The starting design was a 93-residue minibinder that laid its second and third helices against a DUF4258 domain-containing protein from Chloroflexota. All structures and binding outcomes described here were computed, and none was measured.

Target: MPYRVSNHAREEAQRRGIPMELIQQVMASPGQIVAAHRGRNAYQSKVEIDGALYLVRIIVELGDPTSIITVYRTSKIEKYWSSDE

Starting binder: MKLSKKSKKELYKKLLKAAKEKAKKTSDPDELAILISEDLIEEYGKNSKAKKIILEAGSEILEEADKSDDDEETNLKIAIKFVEKVVDKFFEQ

Computed backbone of the complex, before any changes:
């Protein structure tokens, strides 16, 4: 699954403690793919980081290739996680 | 970006108005921080110093938003704080 990572998304991931290896794992096998803002999709997975559970969300614009627009993590898992998926 | 103090006030007002409009459109402070950051990058991100300032402030604000309640008062505070951080740093050097 080819995708492009913008320079600013790489910088955001670094600042937010999300290594590229984790981004690759989530993109390859996302826990869920859900709708996000501005007509985008969020590839998201529950991930333990430093002993705490987070939802890692990768916001993508579908295209040729798919582009990763932003990457972040949130402790507000139930807010974004679909219960029946 | 070296500008007069009058220009600082004008930029602050412009950016705050846009951020407040976004704060009214979402109840999610995490989403708000991301939307503000995206628009600032689109407008100013070709300048590498401005881009770094926006990305740093945006990541700080996003962590604060993640610890915050989902309500309109919190969203407004987040929007104000984000714009203040960015404008102050733009005129700091």
């Amino acid at each position: 699954m080819p995708y492009r990572v913008s320079n600013h998304a790489r910088e955001e991931a670094q600042r937010r403690g999300i290594p590229m290896e984790l981004i690759q794992q989530v993109m390859a096998s996302p826990g869920q793919i859900v709708a996000a803002h501005r007509g985008r999709n969020a590839y998201q997975s529950k991930v333990e980081i430093d002993g705490a559970l987070y939802l890692v969300r990768i916001i993508v614009e579908l295209g040729d290739p798919t582009s990763i627009i932003t990457v972040y993590r949130t402790s507000k898992i139930e807010k974004y996680w679909s219960s029946d998926e | 970006m070296k500008l007069s103090k009058k220009s600082k006030k004008e930029l602050y007002k412009k950016l705050l108005k846009a951020a407040k409009e976004k704060a009214k459109k979402t109840s999610d402070p995490d989403e708000l921080a991301i939307l503000i950051s995206e628009d600032l990058i689109e407008e100013y991100g070709k300048n590498s110093k401005a881009k770094k300032i926006i990305l740093e402030a945006g990541s700080e604000i996003l962590e604060e938003a993640d610890k915050s309640d989902d309500d309109e008062e919190t969203n407004l505070k987040i929007a104000i704080k984000f714009v203040e951080k960015v404008v102050d740093k733009f005129f700091e050097q």

The binder's second helix crossed the target's strands, setting Ile34 against Tyr72 and offering Glu38 and Asp39 to a basic patch formed by target Arg38 and Arg40. Its third helix ran along the target helix bearing His8, Glu11, Glu12, Arg15 and Arg16, while acidic loop residues met target Lys76 and Lys79. Each candidate was made from the best design so far, the parent, and compared with it.

The first candidate carried glutamate in place of Asp66, and the parent was predicted to be by far the better binder. At the end of the third helix, the aspartate had hydrogen-bonded to target Thr74 and Ser75, including the serine's backbone. The candidate could not be placed reliably on the target, so the cost of this longer acid went unexplained. Asp66 stayed.

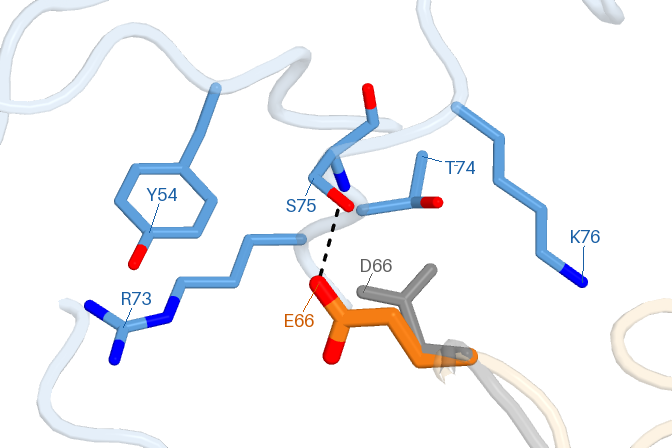
Glutamate (orange) in place of binder Asp66 (gray), with target Tyr54, Arg73, Thr74, Ser75 and Lys76 (blue). Here and below, any dashes link polar atoms that lie close in one sampled model; the discussion ignores those that don't recur across predictions.

With lysine in place of Glu31 and alanine in place of Leu55, predicted recognition of the target improved. Position 31 lay at the margin, grazing target Tyr80 in either form. Leu55, on the third helix, had lain against target His8, Glu11 and Glu12, whereas alanine touched only Glu11, and binder Ile34 now reached target Thr70. Less greasy bulk beside charged residues may have let the helices settle, but neither replacement was tested alone. Both were carried forward.

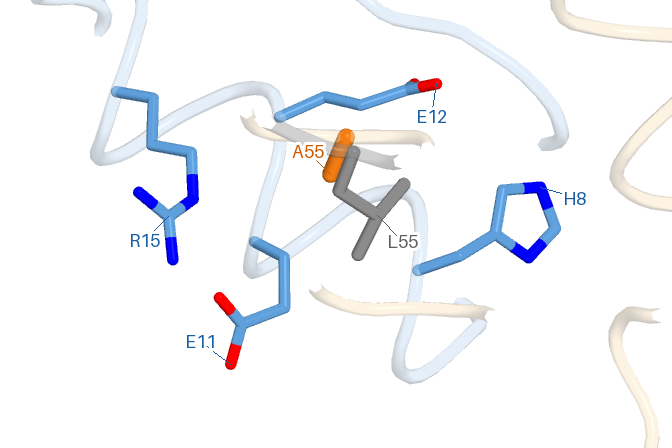
Alanine in place of binder Leu55, with target His8, Glu11, Glu12 and Arg15.

The candidate with aspartate in place of Glu42 was computed to bind about as well as the parent. Both acids formed a salt bridge from the second helix to target Arg38, whose long, flexible side chain could presumably accommodate either length. Glu42 was retained.

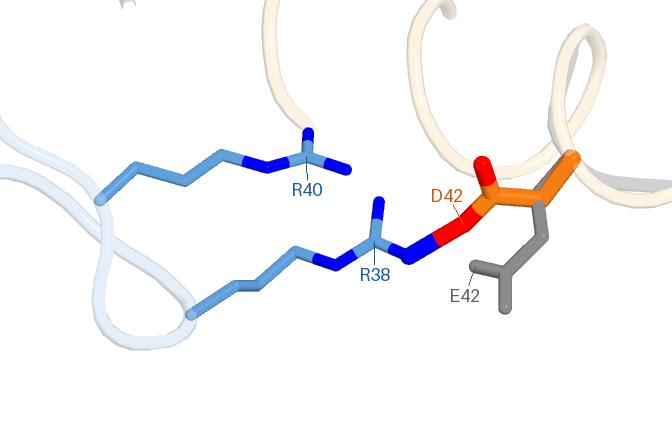
Aspartate in place of binder Glu42, with target Arg38 and Arg40.

Under the replacement of Asp30 by glutamate, the predicted interface became stronger. Near the start of the second helix, aspartate had hydrogen-bonded to target Thr74 and paired with Lys76. Glutamate kept the Thr74 bond, added one to Tyr80 and moved its salt bridge to Lys79, although binder Asp66 lost its own bond to Thr74. The extra methylene apparently brought the carboxylate within reach of better partners. This candidate became the parent.

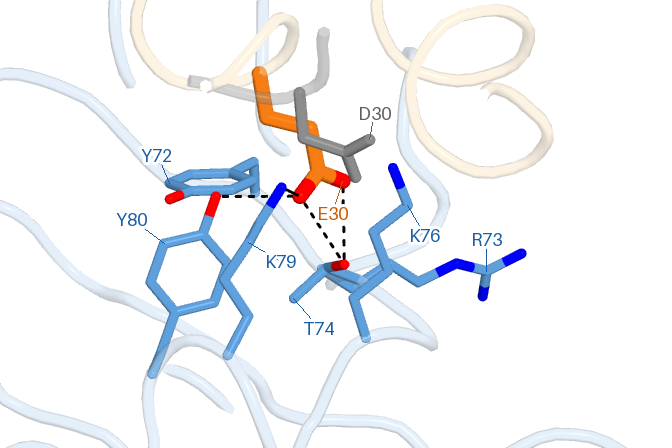
Glutamate in place of binder Asp30, with target Tyr72, Arg73, Thr74, Lys76, Lys79 and Tyr80.

The outcome of glutamine in place of Glu30, together with aspartate in place of Ser59, was a predicted loss. Glutamine kept the bonds to target Thr74 and Tyr80 but, being neutral, offered Lys79 only a hydrogen bond. On the third helix, Asp59 traded the serine's hydrogen bond to target Arg16 for salt bridges to Arg15 and Arg16, while the binder lost contacts with target Asn7, His8 and Glu11. New ion pairs thus did not ensure a better interface, though the blame could not be divided. Neither replacement was kept.

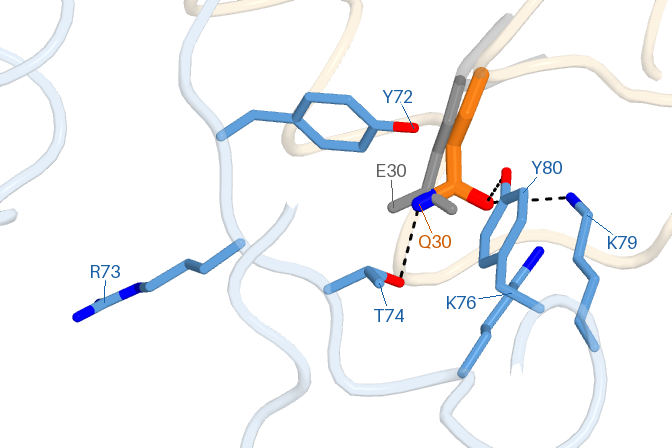
Glutamine in place of binder Glu30, with target Tyr72, Arg73, Thr74, Lys76, Lys79 and Tyr80.

When asparagine stood in place of Ile34, the parent was expected to bind far better. Isoleucine had rested on target Thr70 and Tyr72, and the candidate yielded no dependable binding arrangement. An amide, which is costly to strip of water, was probably a poor cover for this largely nonpolar strand surface. Ile34 remained.

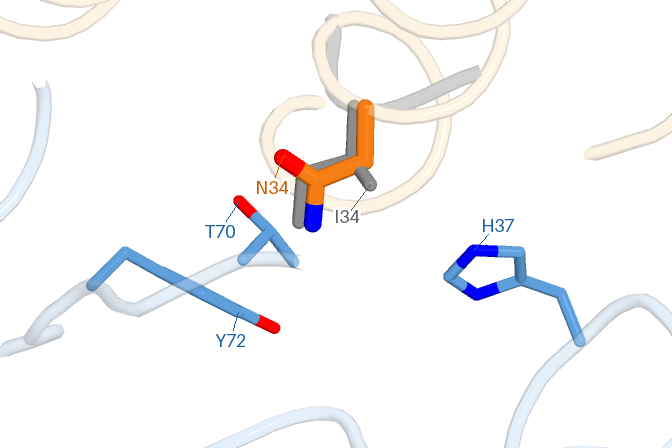
Asparagine in place of binder Ile34, laid onto the parent's pose, with target His37, Thr70 and Tyr72.

With glycine in place of Asp70, modelled recognition deteriorated sharply. From the loop after the third helix, aspartate had formed salt bridges with target Lys76 and Lys79. Glycine made no lasting contact, and Lys79 also lost its pairing with binder Glu30 and its nonpolar contact with Asp28. The carboxylate may have organized this whole charged cluster, and glycine may also have loosened the loop. The parent stood.

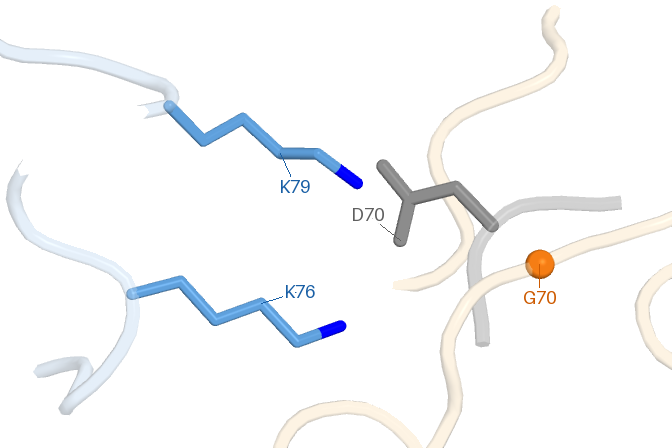
Glycine in place of binder Asp70, with target Lys76 and Lys79.

The candidate bearing glutamate in place of Ala65 was a much weaker binder by prediction. Near the end of the third helix, alanine had hydrogen-bonded to target Lys76 through its backbone, and no trustworthy complex emerged with glutamate. An acid near a lysine looks attractive, but the larger side chain may have disturbed the close approach that the backbone bond required. Alanine was kept.

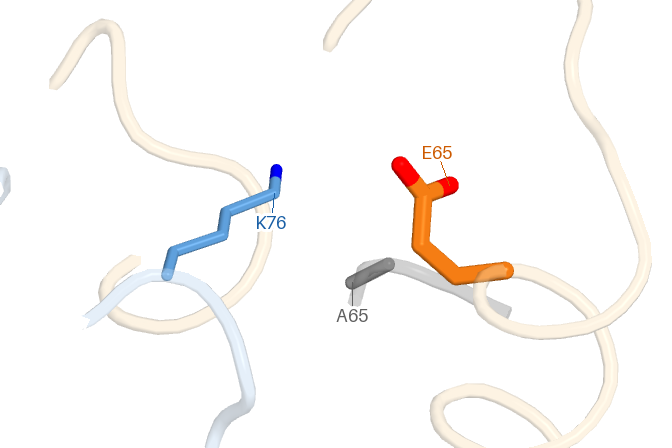
Glutamate in place of binder Ala65, laid onto the parent's pose, with target Lys76.

With tyrosine in place of both Leu35 and Ser59, the computed interface became far weaker. On the second helix, Leu35 had touched target His37 and Arg38, but tyrosine kept only His37. Tyr59 leaned on target Arg16 without the serine's hydrogen bond. Binder Glu56 gained a salt bridge to target Arg15, yet Glu30 lost its bridge to Lys79 and Lys51 left Asn7 and His8. Such scattered changes suggested that one or both rings had shifted the binder. The pair was discarded.

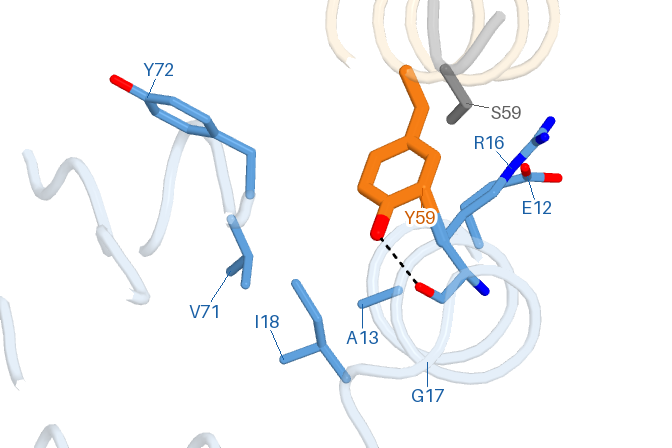
Tyrosine in place of binder Ser59, with target Glu12, Ala13, Arg16, Gly17, Ile18, Val71 and Tyr72.

Arginine in place of Lys52 brought essentially no change in predicted engagement. Both long, basic side chains lay against target Glu11 from the third helix, and neither formed a salt bridge, so the guanidinium group seemed to add nothing. Lys52 stayed.

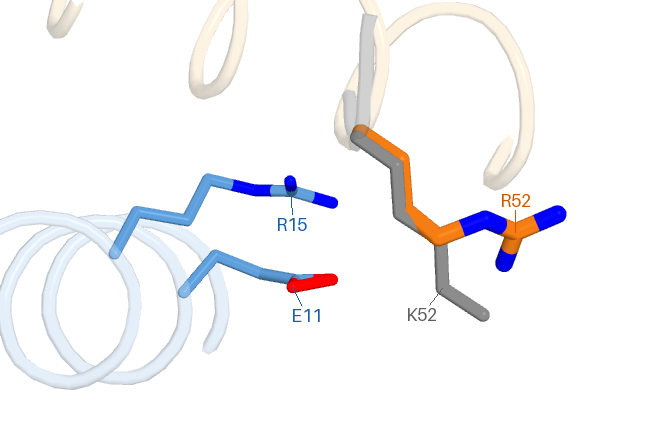
Arginine in place of binder Lys52, with target Glu11 and Arg15.

Once alanine was put in place of the binder's Glu38, the parent was the far better binder in the models. From the middle of the second helix, glutamate had contacted and hydrogen-bonded to target His37 and formed salt bridges with Arg38 and Arg40. Alanine merely brushed Arg38, and third-helix contacts with target Asn7 and Glu11 also disappeared. The basic patch had apparently lost its central partner, and the replacement was dropped.

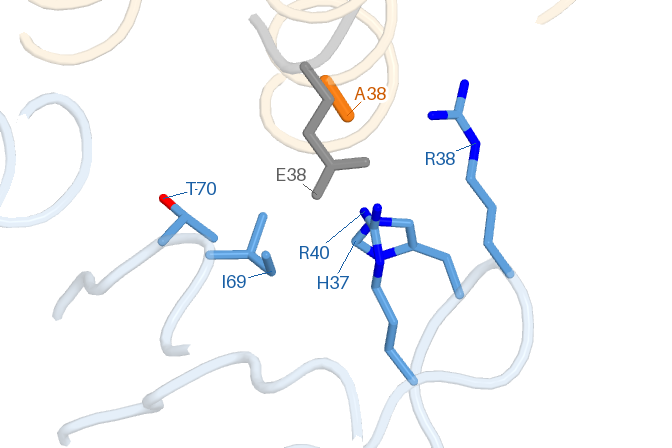
Alanine in place of binder Glu38, with target His37, Arg38, Arg40, Ile69 and Thr70.

With tyrosine in place of Ile41, recognition was predicted to improve. From the second helix, isoleucine had touched only target His8. Tyrosine kept that contact, extended it to Glu12 and hydrogen-bonded to that residue, while binder Glu30 came to rest against target Tyr72. A ring tipped with a hydroxyl plausibly suited a site offering both a histidine face and a carboxylate. This candidate became the parent.

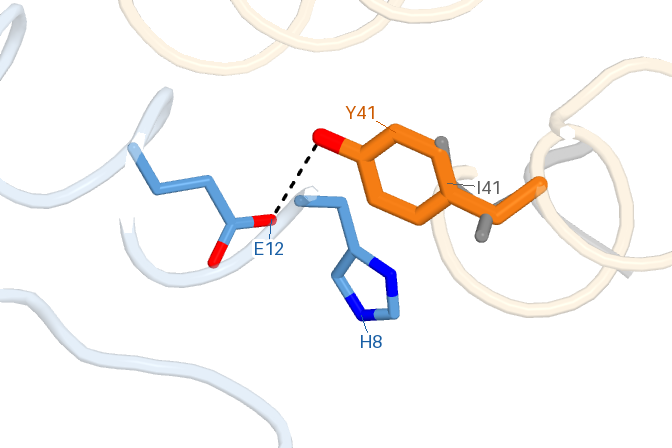
Tyrosine in place of binder Ile41, with target His8 and Glu12.

The candidate with isoleucine in place of Ala18 was computed to be a weaker binder than the parent. Neither residue, on the first helix, made sustained contact with the target, yet binder Ile34 lost target Thr70 and Lys52 lost Glu11. The branched side chain may have disturbed the binder's own packing, though the contacts did not establish a cause. Ala18 remained.

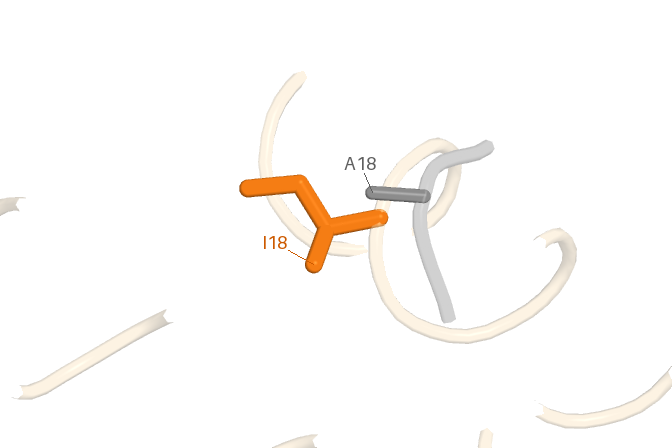
Isoleucine in place of binder Ala18, with no target residue close enough to be drawn.

Under aspartate in place of Glu30 and serine in place of Ile34, the predicted interface became much weaker. The parent's contacts from these positions spanned target Thr70, Tyr72, Thr74, Lys79 and Tyr80, while the candidate had no convincing docked position. Because Asp30 had been compatible with a complex earlier and asparagine at 34 had not, losing the isoleucine was the likelier main cause, though it was not isolated here. Neither replacement was adopted.

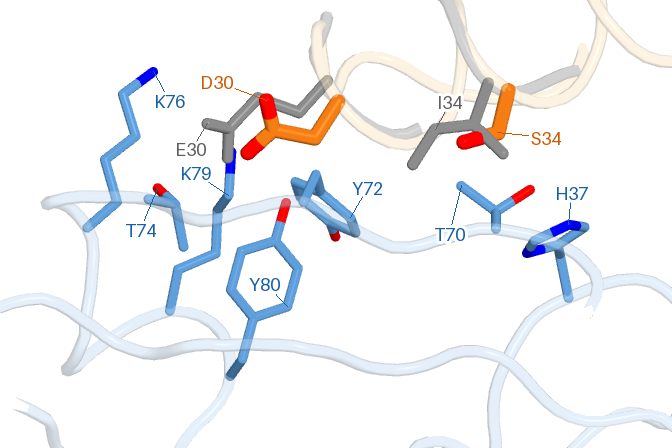
Aspartate in place of binder Glu30 and serine in place of Ile34, laid onto the parent's pose, with target His37, Thr70, Tyr72, Thr74, Lys76, Lys79 and Tyr80.

Glutamate in place of Asp66, tried again on the current parent, left predicted engagement about the same. It reproduced the aspartate's contact with target Thr74 and its hydrogen bonds to Ser75, although binder Glu30 slipped from Tyr72. The earlier loss therefore seemed to depend on the surrounding design, perhaps because Asp66 had then also been bonded to Thr74. The aspartate was retained.

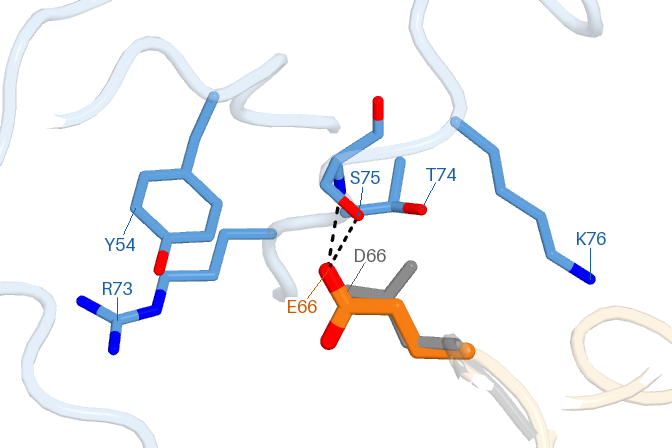
Glutamate in place of binder Asp66, with target Tyr54, Arg73, Thr74, Ser75 and Lys76.

With isoleucine in place of Lys22, the parent was roughly matched in predicted binding. The first-helix lysine had only skimmed target Arg38, and isoleucine made no persistent contact, so little was presumably at stake. Binder Ile34 lost target Thr70 without evident penalty. Lys22 stayed.

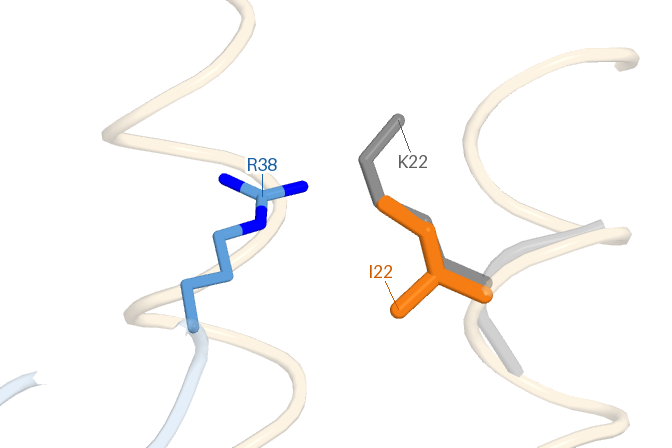
Isoleucine in place of binder Lys22, with target Arg38.

With proline in place of Lys52 and glutamine in place of Leu62, modelled recognition deteriorated. Proline scarcely reached target Glu11, where lysine had rested, and may have strained the third helix. Leu62 had spanned target Arg16 and Tyr72, but the polar glutamine kept only Tyr72. Binder Ile34 also shifted from target Thr70 to His37, and Lys51 left Asn7. Either replacement could have been responsible, and neither was kept.

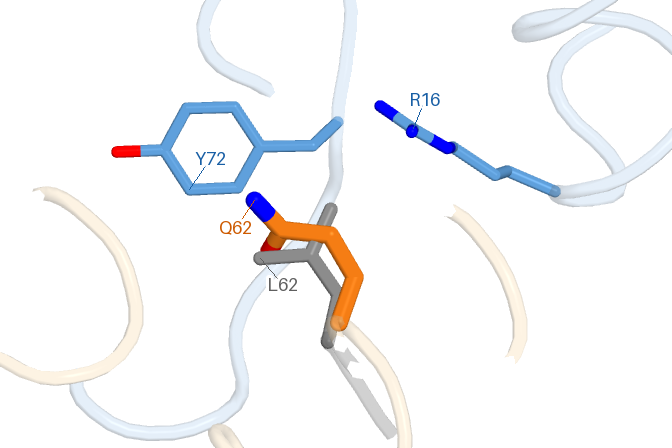
Glutamine in place of binder Leu62, with target Arg16 and Tyr72.

The best design overall carried Glu30, Lys31, Tyr41 and Ala55 in place of Asp30, Glu31, Ile41 and Leu55. Its interface was modelled with confidence, and it was predicted to bind far better than the starting design.

Final binder: MKLSKKSKKELYKKLLKAAKEKAKKTSDPEKLAILISEDLYEEYGKNSKAKKIIAEAGSEILEEADKSDDDEETNLKIAIKFVEKVVDKFFEQ

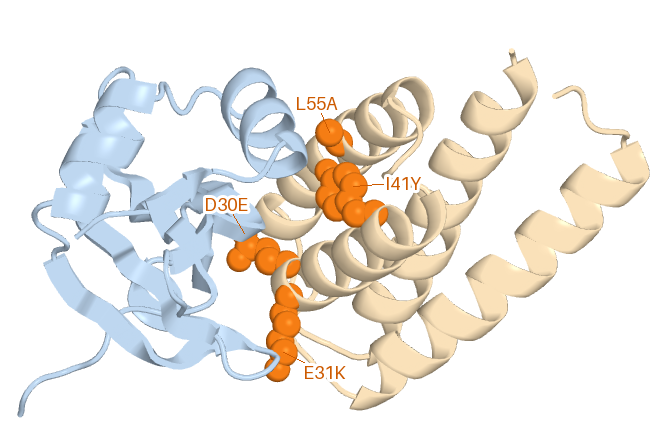
The whole final complex, with the target in pale blue, the binder in pale orange and side chains that differ from the start as orange spheres.

For this target, the predictions favored a nonpolar center flanked by well-placed acids. The center was binder Ile34 on target Thr70 and Tyr72, supported by Leu35 and Leu62, which were changed only in pairs. Among the acids, binder Glu38 served target His37, Arg38 and Arg40, Asp70 served Lys76 and Lys79, and glutamate at 30 reached Thr74, Lys79 and Tyr80. Toward the target helix, the models preferred tyrosine at 41 against His8 and Glu12 and, on evidence from paired replacements only, small residues at 55 and 59.

The models tolerated either acid at binder position 42, either lysine or arginine at 52, and isoleucine at 22, while glutamate at 66 was acceptable only in the improved design. They disfavored polar residues at 34, removal of the acid at 38 or 70, glutamate at 65 and isoleucine at 18, and gave reason for caution about proline in the third helix.